A tryptophan lies among the helices of a TetR family transcriptional regulator from Mycobacterium, in a largely nonpolar patch bordered by charged side chains. This patch was the site for a nanobody of 121 residues. All structures and binding effects described here were predicted by computation, and none was measured.

Target sequence: MADLVAASGASIGSIYHHFGGKTELFLAMFEQMANAVDRRIEKTMREAGDGADPRRIFELHVRAYLAAMWENRRLARVLTSEDTPPGFEAARRGRMQAAFRHWMAVLELDRSVRGQLLRRVLVATIAESSLMVAECEDPDDVPAITDAAVEWIDRIIG

Starting nanobody: QVQLQESGGGLVQAGGSLRLSCAASGRTYSINIMGWYRQAPGKERELVATITLGGRANYADSVRGRFTIARDNAKNTVYLQMNSLNPEDTAVYYCNAKAWYFARGYEEDYWGQGTQVTVSS

Computed backbone of the complex, before any changes:
């Protein structure tokens, strides 16, 4: 905190007051990204058509999420940078984790300690994949990362 | 953004059967759970049955073994087969859909307008 204030030349209170708060700015950008994720899920599900089984439904959510990260990569890079308001990164990660726990509910993974670990591994896999996707320079790497993530998730679930 | 339309209610004699249907329209791709609730006069609305997108059903104890919930994902339609009806099953039956959106961060409930089921003795 002190280093950020010193580097900027402005107090935290002054920054928040001028822009309606740095936190308010980041929340607005997050809302934009979240809406983009929802729109991409809707598009992906509509294009996939009817009758998908639970594994395919979850796969489609993963693909849609990664596609949204790529399509909005400049925004995603800002939202995952080290220069975010206090508490924002924890809130952002919590929303992402809740989303994937919700979406993976269709898989009906067991509630044992092994199943709890599996859920954490799946969330971590998707989170790391999304960071790589957002940082891609070659657009051909995006499908490679996405296909690998989907493949590994499928193998991990068994 | 999700609309639900129930059908199949009506009058039936005790011991009889009815089949309720509920079709969802609009932004149906975000629906994870569909189900039925009921409300008799002077009582609180109560859960009857739910079914997940993957087909896992859950039933209230009062209807277990008599009612069957089924879901046709291709038609975005949920059905409630009600057998061995008794007068205590008389209620307005409401279709429910639970949708989850990333931007919201919580489940949203959508409700139909209800269909009356009356079981005469």
């Amino acid at each position: 905190m002190a280093d950020l204030v010193a580097a900027s030349g402005a107090s935290i209170g002054s920054i928040y007051h001028h822009f309606g708060g740095k936190t308010e700015l980041f929340l607005a950008m997050f809302e934009q990204m979240a809406n983009a994720v929802d729109r991409r899920i809707e598009k992906t599900m509509r294009e996939a058509g009817d009758g998908a089984d639970p594994r395919r439904i979850f796969e489609l959510h993963v693909r849609a999420y990664l596609a949204a990260m790529w399509e909005n990569r400049r925004l995603a890079r800002v939202l995952t940078s080290e220069d975010t308001p206090p508490g924002f990164e924890a809130a952002r990660r919590g929303r992402m984790q809740a989303a994937f726990r919700h979406w993976m509910a269709v898989l009906e993974l067991d509630r044992s300690v092994r199943g709890q670990l599996l859920r954490r591994v799946l969330v971590a896999t998707i989170a790391e994949s999304s960071l790589m996707v957002a940082e891609c320079e070659d657009p051909d790497d995006v499908p490679a990362i996405t296909d690998a993530a989907v493949e590994w998730i499928d193998r991990i679930i068994g | 953004q999700v609309q639900l339309q129930e059908s199949g209610g009506g009058l039936v004699q005790a011991g009889g059967s009815l089949r309720l249907s509920c079709a969802a329209s609009g932004r149906t791709y975000s629906i994870n759970i569909m189900g039925w609730y009921r409300q008799a006069p002077g009582k609180e609305r109560e859960l009857v049955a739910t079914i997940t997108l993957g087909g896992r059903a859950n039933y209230a104890d009062s209807v277990r073994g008599r009612f069957t919930i089924a879901r046709d994902n291709a038609k975005n339609t949920v059905y409630l087969q009600m057998n061995s009806l008794n007068p205590e099953d008389t209620a307005v039956y409401y279709c429910n859909a639970k949708a989850w959106y990333f931007a919201r961060g919580y489940e949203e409930d959508y409700w139909g307008q209800g269909t009356q089921v009356t079981v005469s003795s």

Numbering runs sequentially along each chain, not by an antibody scheme. Initially, the binder's CDR3 loop lay against that tryptophan, W103, and its neighbours. CDR1 met target E42, M45 and H102, CDR2 met target I57, V106 and E108, and framework A74 rested on target D50. Each round edited the working design, the best nanobody up to that point.

Round 1 tried Y29D/F102L. In CDR1, Y29 had touched target E42 and M45; in CDR3, F102 had nestled among target F30, A34, V37, R95, M96, A99 and W103, its backbone hydrogen-bonded to D38 and R95. The variant was predicted to bind more weakly than the working design. D29 formed a salt bridge with target R46, but L102 lost target F30, A99 and W103, suggesting that leucine underfilled the pocket.

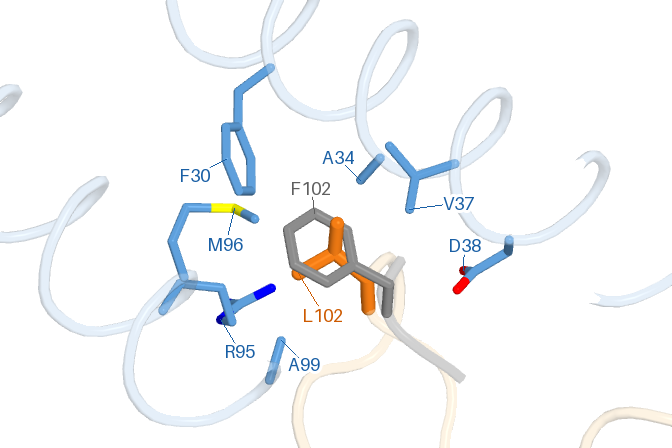
F102L among target F30, V37, M96 and A99, with the old side chain gray, the new one orange and the target blue. These views use one predicted model apiece and draw its polar contacts as dashes; the text follows the consensus of the predictions, so the two can differ.

In round 2 the binder was changed by Y101W/F102S, where Y101 had grazed target D38 and F102 had occupied the pocket. What followed was a severe impairment of predicted binding. No reliable binding geometry emerged; losing the phenyl ring was a plausible cause, though W101 may have contributed.

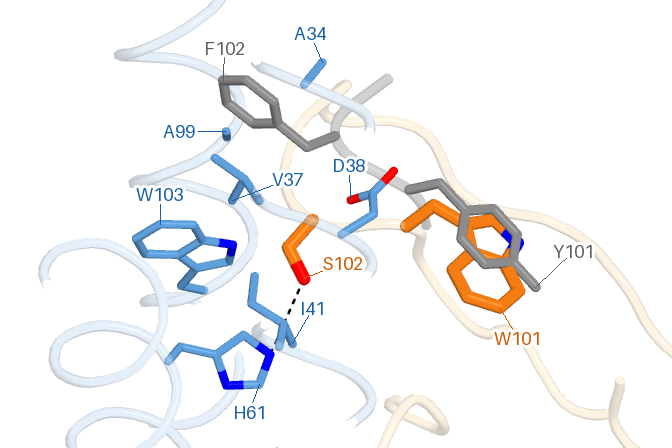
Y101W/F102S near target V37, D38, I41 and W103.

Round 3 brought Y29L/R104K, replacing the tyrosine on target E42 and M45 and a CDR3 arginine that skimmed target R95. The computed outcome was no real change in binding, and neither edit was kept. L29 exchanged target M45 for R46, binder S30 gained a hydrogen bond to target E42, and K104 remained peripheral. Position 29 apparently could do without a ring.

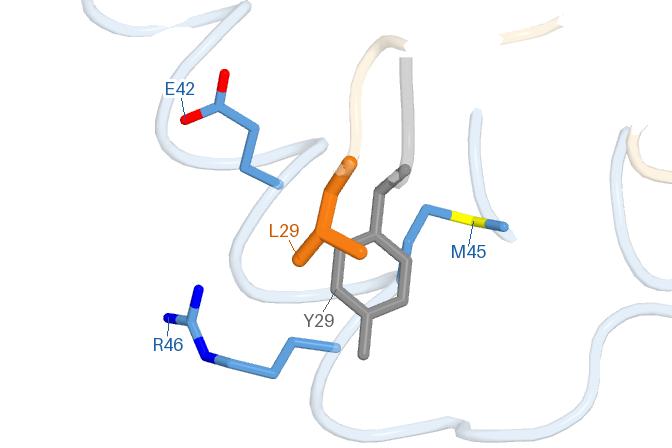
Y29L beside target E42, M45 and R46.

Round 4 made W100F/R104E in CDR3, where W100 had lain against target A99, H102 and W103, and R104 near target R95. With these edits in place, the modelled binder fell far below the working design. It could not be placed with confidence, so the effects of the smaller ring and the reversed charge remained unresolved.

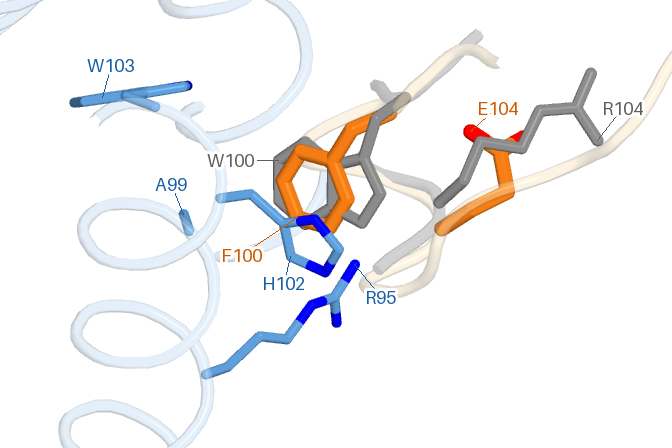
W100F/R104E with target R95, A99, H102 and W103.

Round 5 tested G105R/E107Q, at CDR3 residues that had only brushed target R95 and H102, respectively. Introducing the pair sharply lowered predicted affinity. There was no dependable complex to inspect, although an arginine so near target R95 might have been repelled.

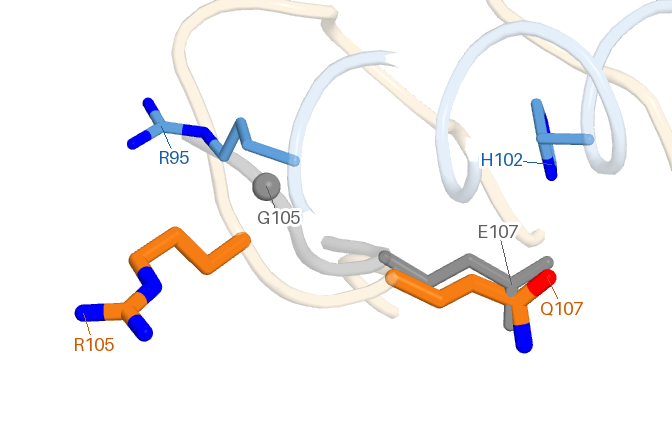
G105R/E107Q near target R95 and H102.

Round 6 combined G54Y/A103M. G54 in CDR2 had grazed target P54 and V106, while A103 in CDR3 had rested on target A34 and N35, its backbone hydrogen-bonded to D38. Far weaker binding was expected of this variant. Its placement was uncertain, perhaps because one or both small residues had left little room for growth.

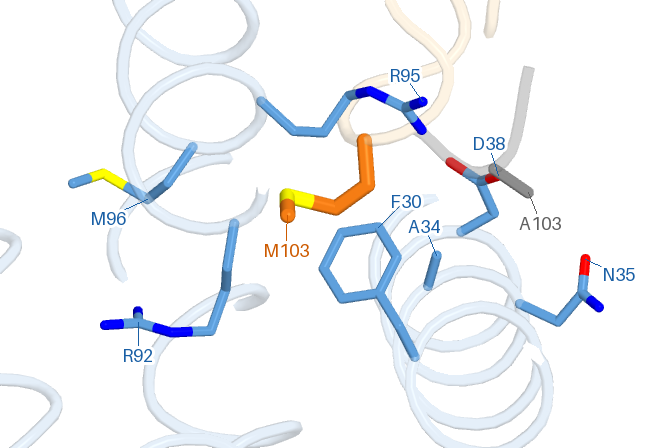
A103M laid onto the earlier pose, near target A34, N35 and D38.

Round 7 changed the binder by A103L/G105V, replacing that alanine on target A34 and N35 and the glycine near target R95. Predicted binding was greatly impaired, and no convincing arrangement was found. Leucine may have crowded the helix, or valine restricted a bend that glycine allowed.

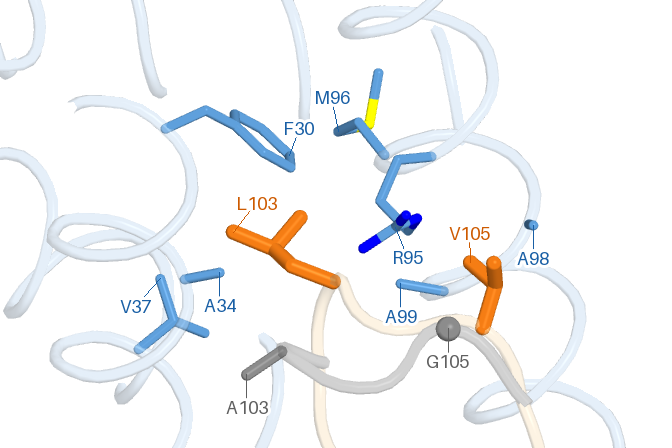
A103L/G105V laid onto the earlier pose, near target A34, V37 and R95.

Round 8 applied Y29I/F102P to the tyrosine on target E42 and M45 and the phenylalanine in the pocket. The outcome was a large computed loss of binding, without a trustworthy structure. Proline lacks both an aromatic ring and a backbone NH, so it could have disturbed packing and hydrogen bonding together.

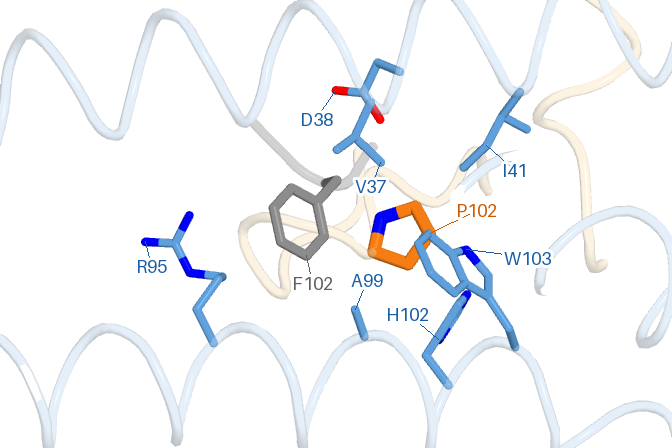
F102P laid onto the earlier pose, among target V37, D38, R95 and W103.

Round 9 tried Y29F/W100Y, exchanging the ring on target E42 and M45 and the ring on target A99, H102 and W103. So edited, the binder was predicted to outperform the working design, and replaced it. F29 added target I41, Y100 gave up target W103, and binder N32 lost its hydrogen bond to target H102. Better nonpolar packing on I41 may have helped, but neither edit was tested alone.

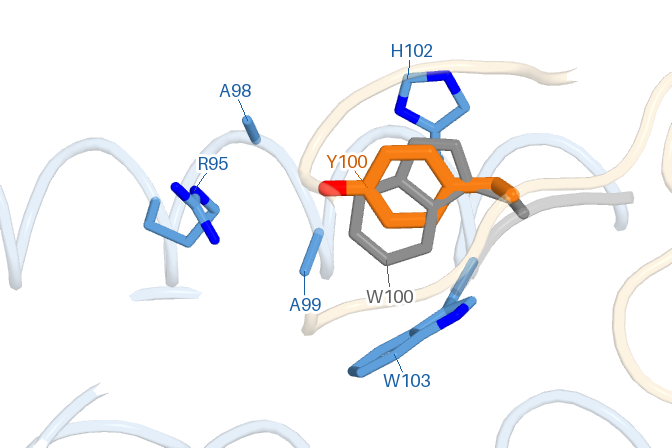
W100Y beside target A99, H102 and W103.

Round 10 made F29I/G55N. F29 had covered target I41, E42 and M45, whereas G55 in CDR2 had no lasting partner. Introducing these edits left predicted affinity about the same, and they were not retained. N55 stayed unengaged and I29 lost target I41, a loss possibly offset by a new hydrogen bond from binder S30 to target E42.

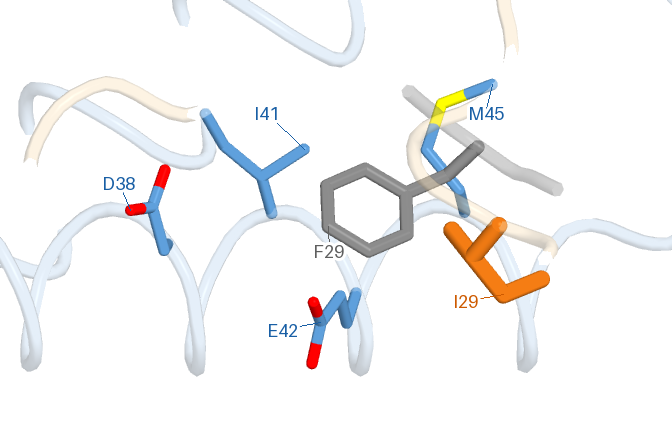
F29I beside target I41, E42 and M45.

Round 11 brought G54A/E107P, where G54 had skimmed target V106 and E107 by now leaned on target H102. The variant was expected to bind more strongly and became the working design. A54 reached target E108, and P107 kept the histidine contact. The added methyl group, a stiffer CDR3, or both could have been responsible.

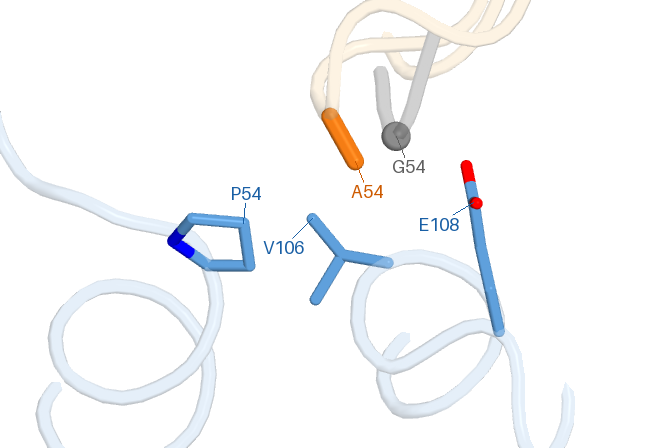
G54A near target P54, V106 and E108.

In round 12 the edits were F29S/G105D. F29 had spanned target D38, I41, E42 and M45, and G105 had grazed target R95. Modelled binding was impaired. Although D105 made a salt bridge with that arginine, S29 kept only target M45, and binder L53 lost target V106. The ion pair and a new contact from binder F102 to target Y65 seemingly could not repay the lost packing.

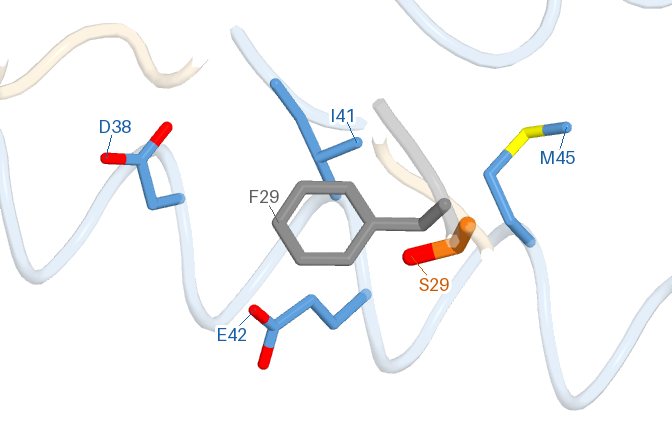
F29S with target D38, I41, E42 and M45.

Round 13 tested L53F/F102I, altering the CDR2 leucine on target I57 and V106 along with the ring in the pocket. The predicted outcome was a large loss of binding. F53 kept the same partners, while I102 traded side-chain packing on target F30 and R95 for D38 and M96, and binder A74 left target D50. The backbone hydrogen bonds at 102 survived, pointing to side-chain shape as a likely problem.

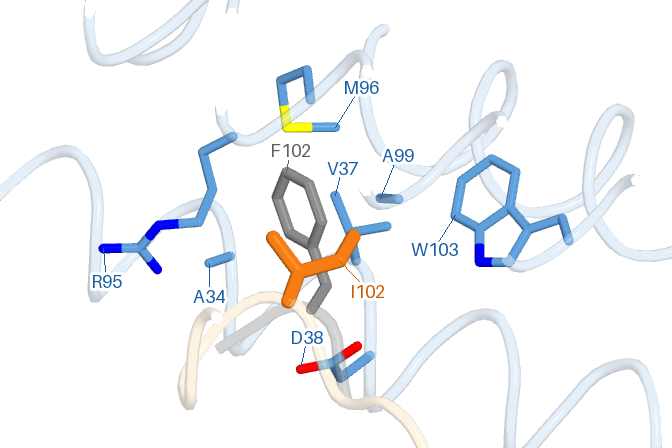
F102I among target A34, V37, M96 and W103.

Round 14 made S30G/L53V. S30 in CDR1 had lacked a regular partner, and L53 had touched target I57 and V106. With both edits in place, the modelled binder surpassed the working design, and they were carried forward. V53 retained leucine's partners, G30 gained none, and binder F29 lost target M45, so the contacts did not explain the gain.

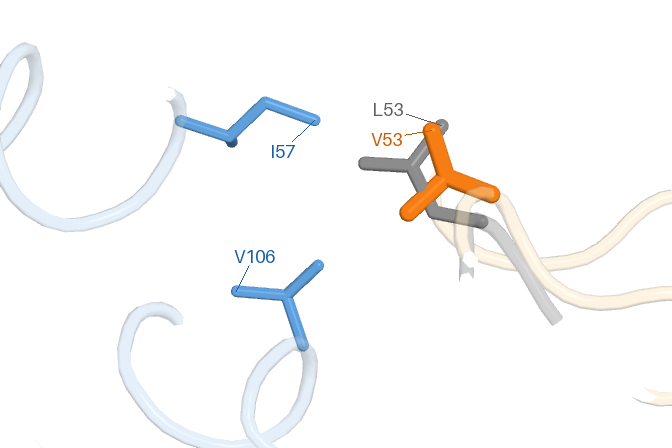
L53V against target I57 and V106.

Round 15 combined R27K/G105D, where R27 in CDR1 had formed a salt bridge with target E42 and G105 had lain at the edge of target R95. Introducing them lowered computed affinity. K27 made no lasting contact, while D105 again paired with target R95. Lysine probably could not reproduce arginine's reach, though losing glycine may also have cost something.

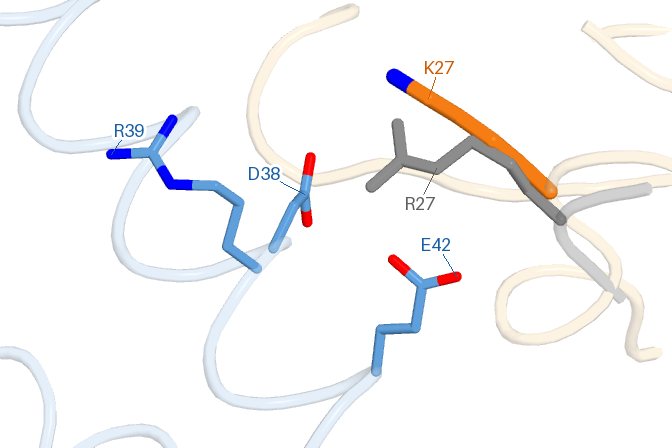
R27K near target D38, R39 and E42.

Round 16 tried F29Y/Y100W, restoring the original rings where F29 had met target D38, I41 and E42, and Y100 target A99 and H102. The variant was predicted to bind far more weakly. Y29 kept the same neighbours and W100 regained target W103, but binder P107 lost target H102. The larger indole may have shifted the loop, though these modest changes hardly accounted for so large a drop.

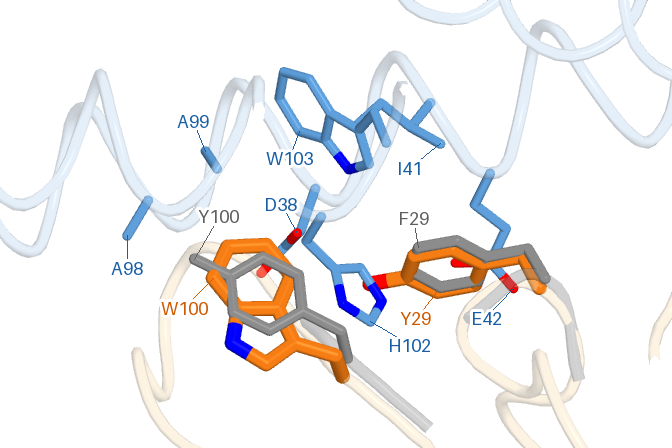
F29Y/Y100W with target I41, E42, H102 and W103.

Round 17 changed the binder by R56Q/Y100E. R56 in CDR2 had lain against target E108 in a salt bridge, and Y100 on target A99 and H102. A severe impairment of predicted binding followed. Q56 scarcely reached the glutamate; E100 hydrogen-bonded to target H102 but lost A99, and binder F102 no longer packed against target R95. Both the missing charge pair and the missing ring may have mattered.

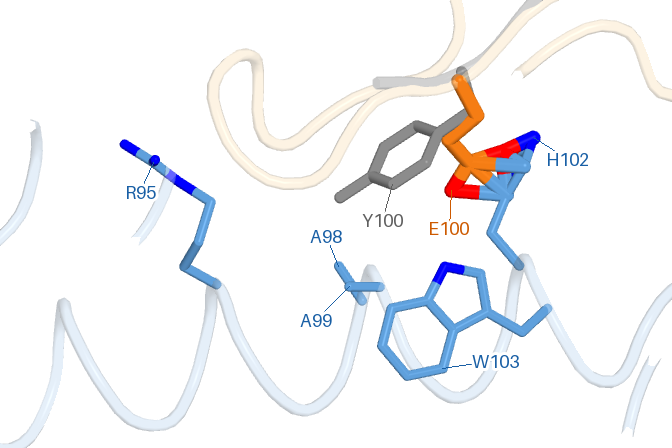
Y100E near target R95, A99 and H102.

Round 18 applied T52I/R56M to CDR2 residues that had held target E108, T52 by a hydrogen bond and R56 by its salt bridge. The outcome was a loss of predicted binding. I52 had no stable partner and M56 only brushed the glutamate, presumably because nonpolar side chains offer a carboxylate little.

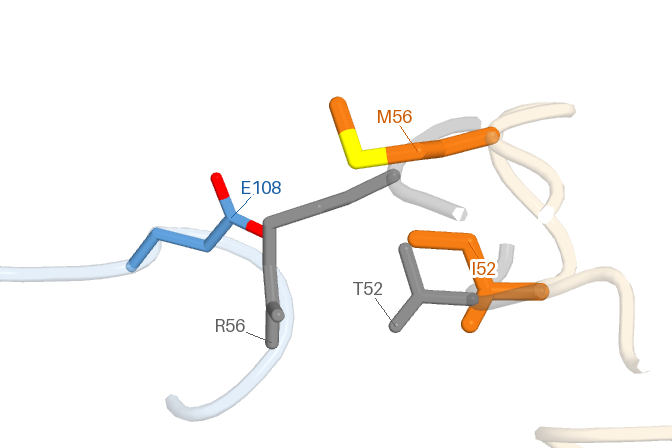
T52I/R56M beside target E108.

The best design overall was that of round 14, which carried Y29F/S30G/L53V/G54A/W100Y/E107P. It was predicted to bind far better than the starting nanobody, through a confidently modelled interface.

Final nanobody: QVQLQESGGGLVQAGGSLRLSCAASGRTFGINIMGWYRQAPGKERELVATITVAGRANYADSVRGRFTIARDNAKNTVYLQMNSLNPEDTAVYYCNAKAYYFARGYPEDYWGQGTQVTVSS

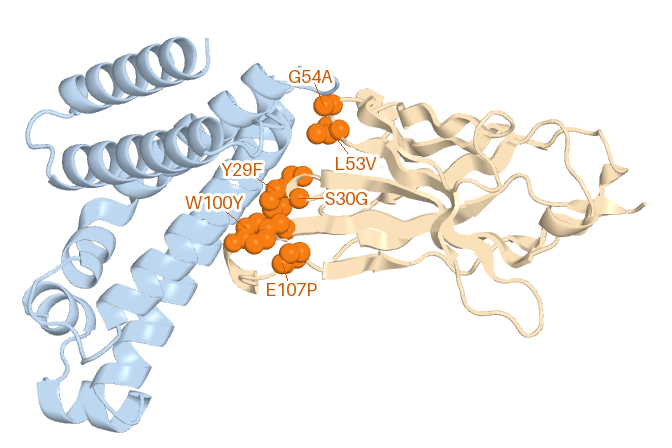
The whole final complex, with the target pale blue, the binder pale orange and side chains differing from the start as orange spheres.

For this target, the predictions favored a binder anchored by phenylalanine at 102, with its ring in the pocket around target F30, V37 and W103 and its backbone bonded to target D38 and R95. Nearby they favored alanine at 103, with tyrosine at 100 and proline at 107 against target H102. Nonpolar side chains suited binder position 29, where phenylalanine reached target I41 and isoleucine was tolerated, and position 53, where valine sufficed for target I57 and V106. The acidic rim was best met by binder R27 at target E42, and by binder T52 and R56 at target E108.

Designs fared worse in the predictions when they replaced binder F102, enlarged binder A103 or G105, or removed those polar partners, and new salt bridges to target R46 or R95 did not rescue them. Because the edits came in pairs, each preference at a single position remains an inference.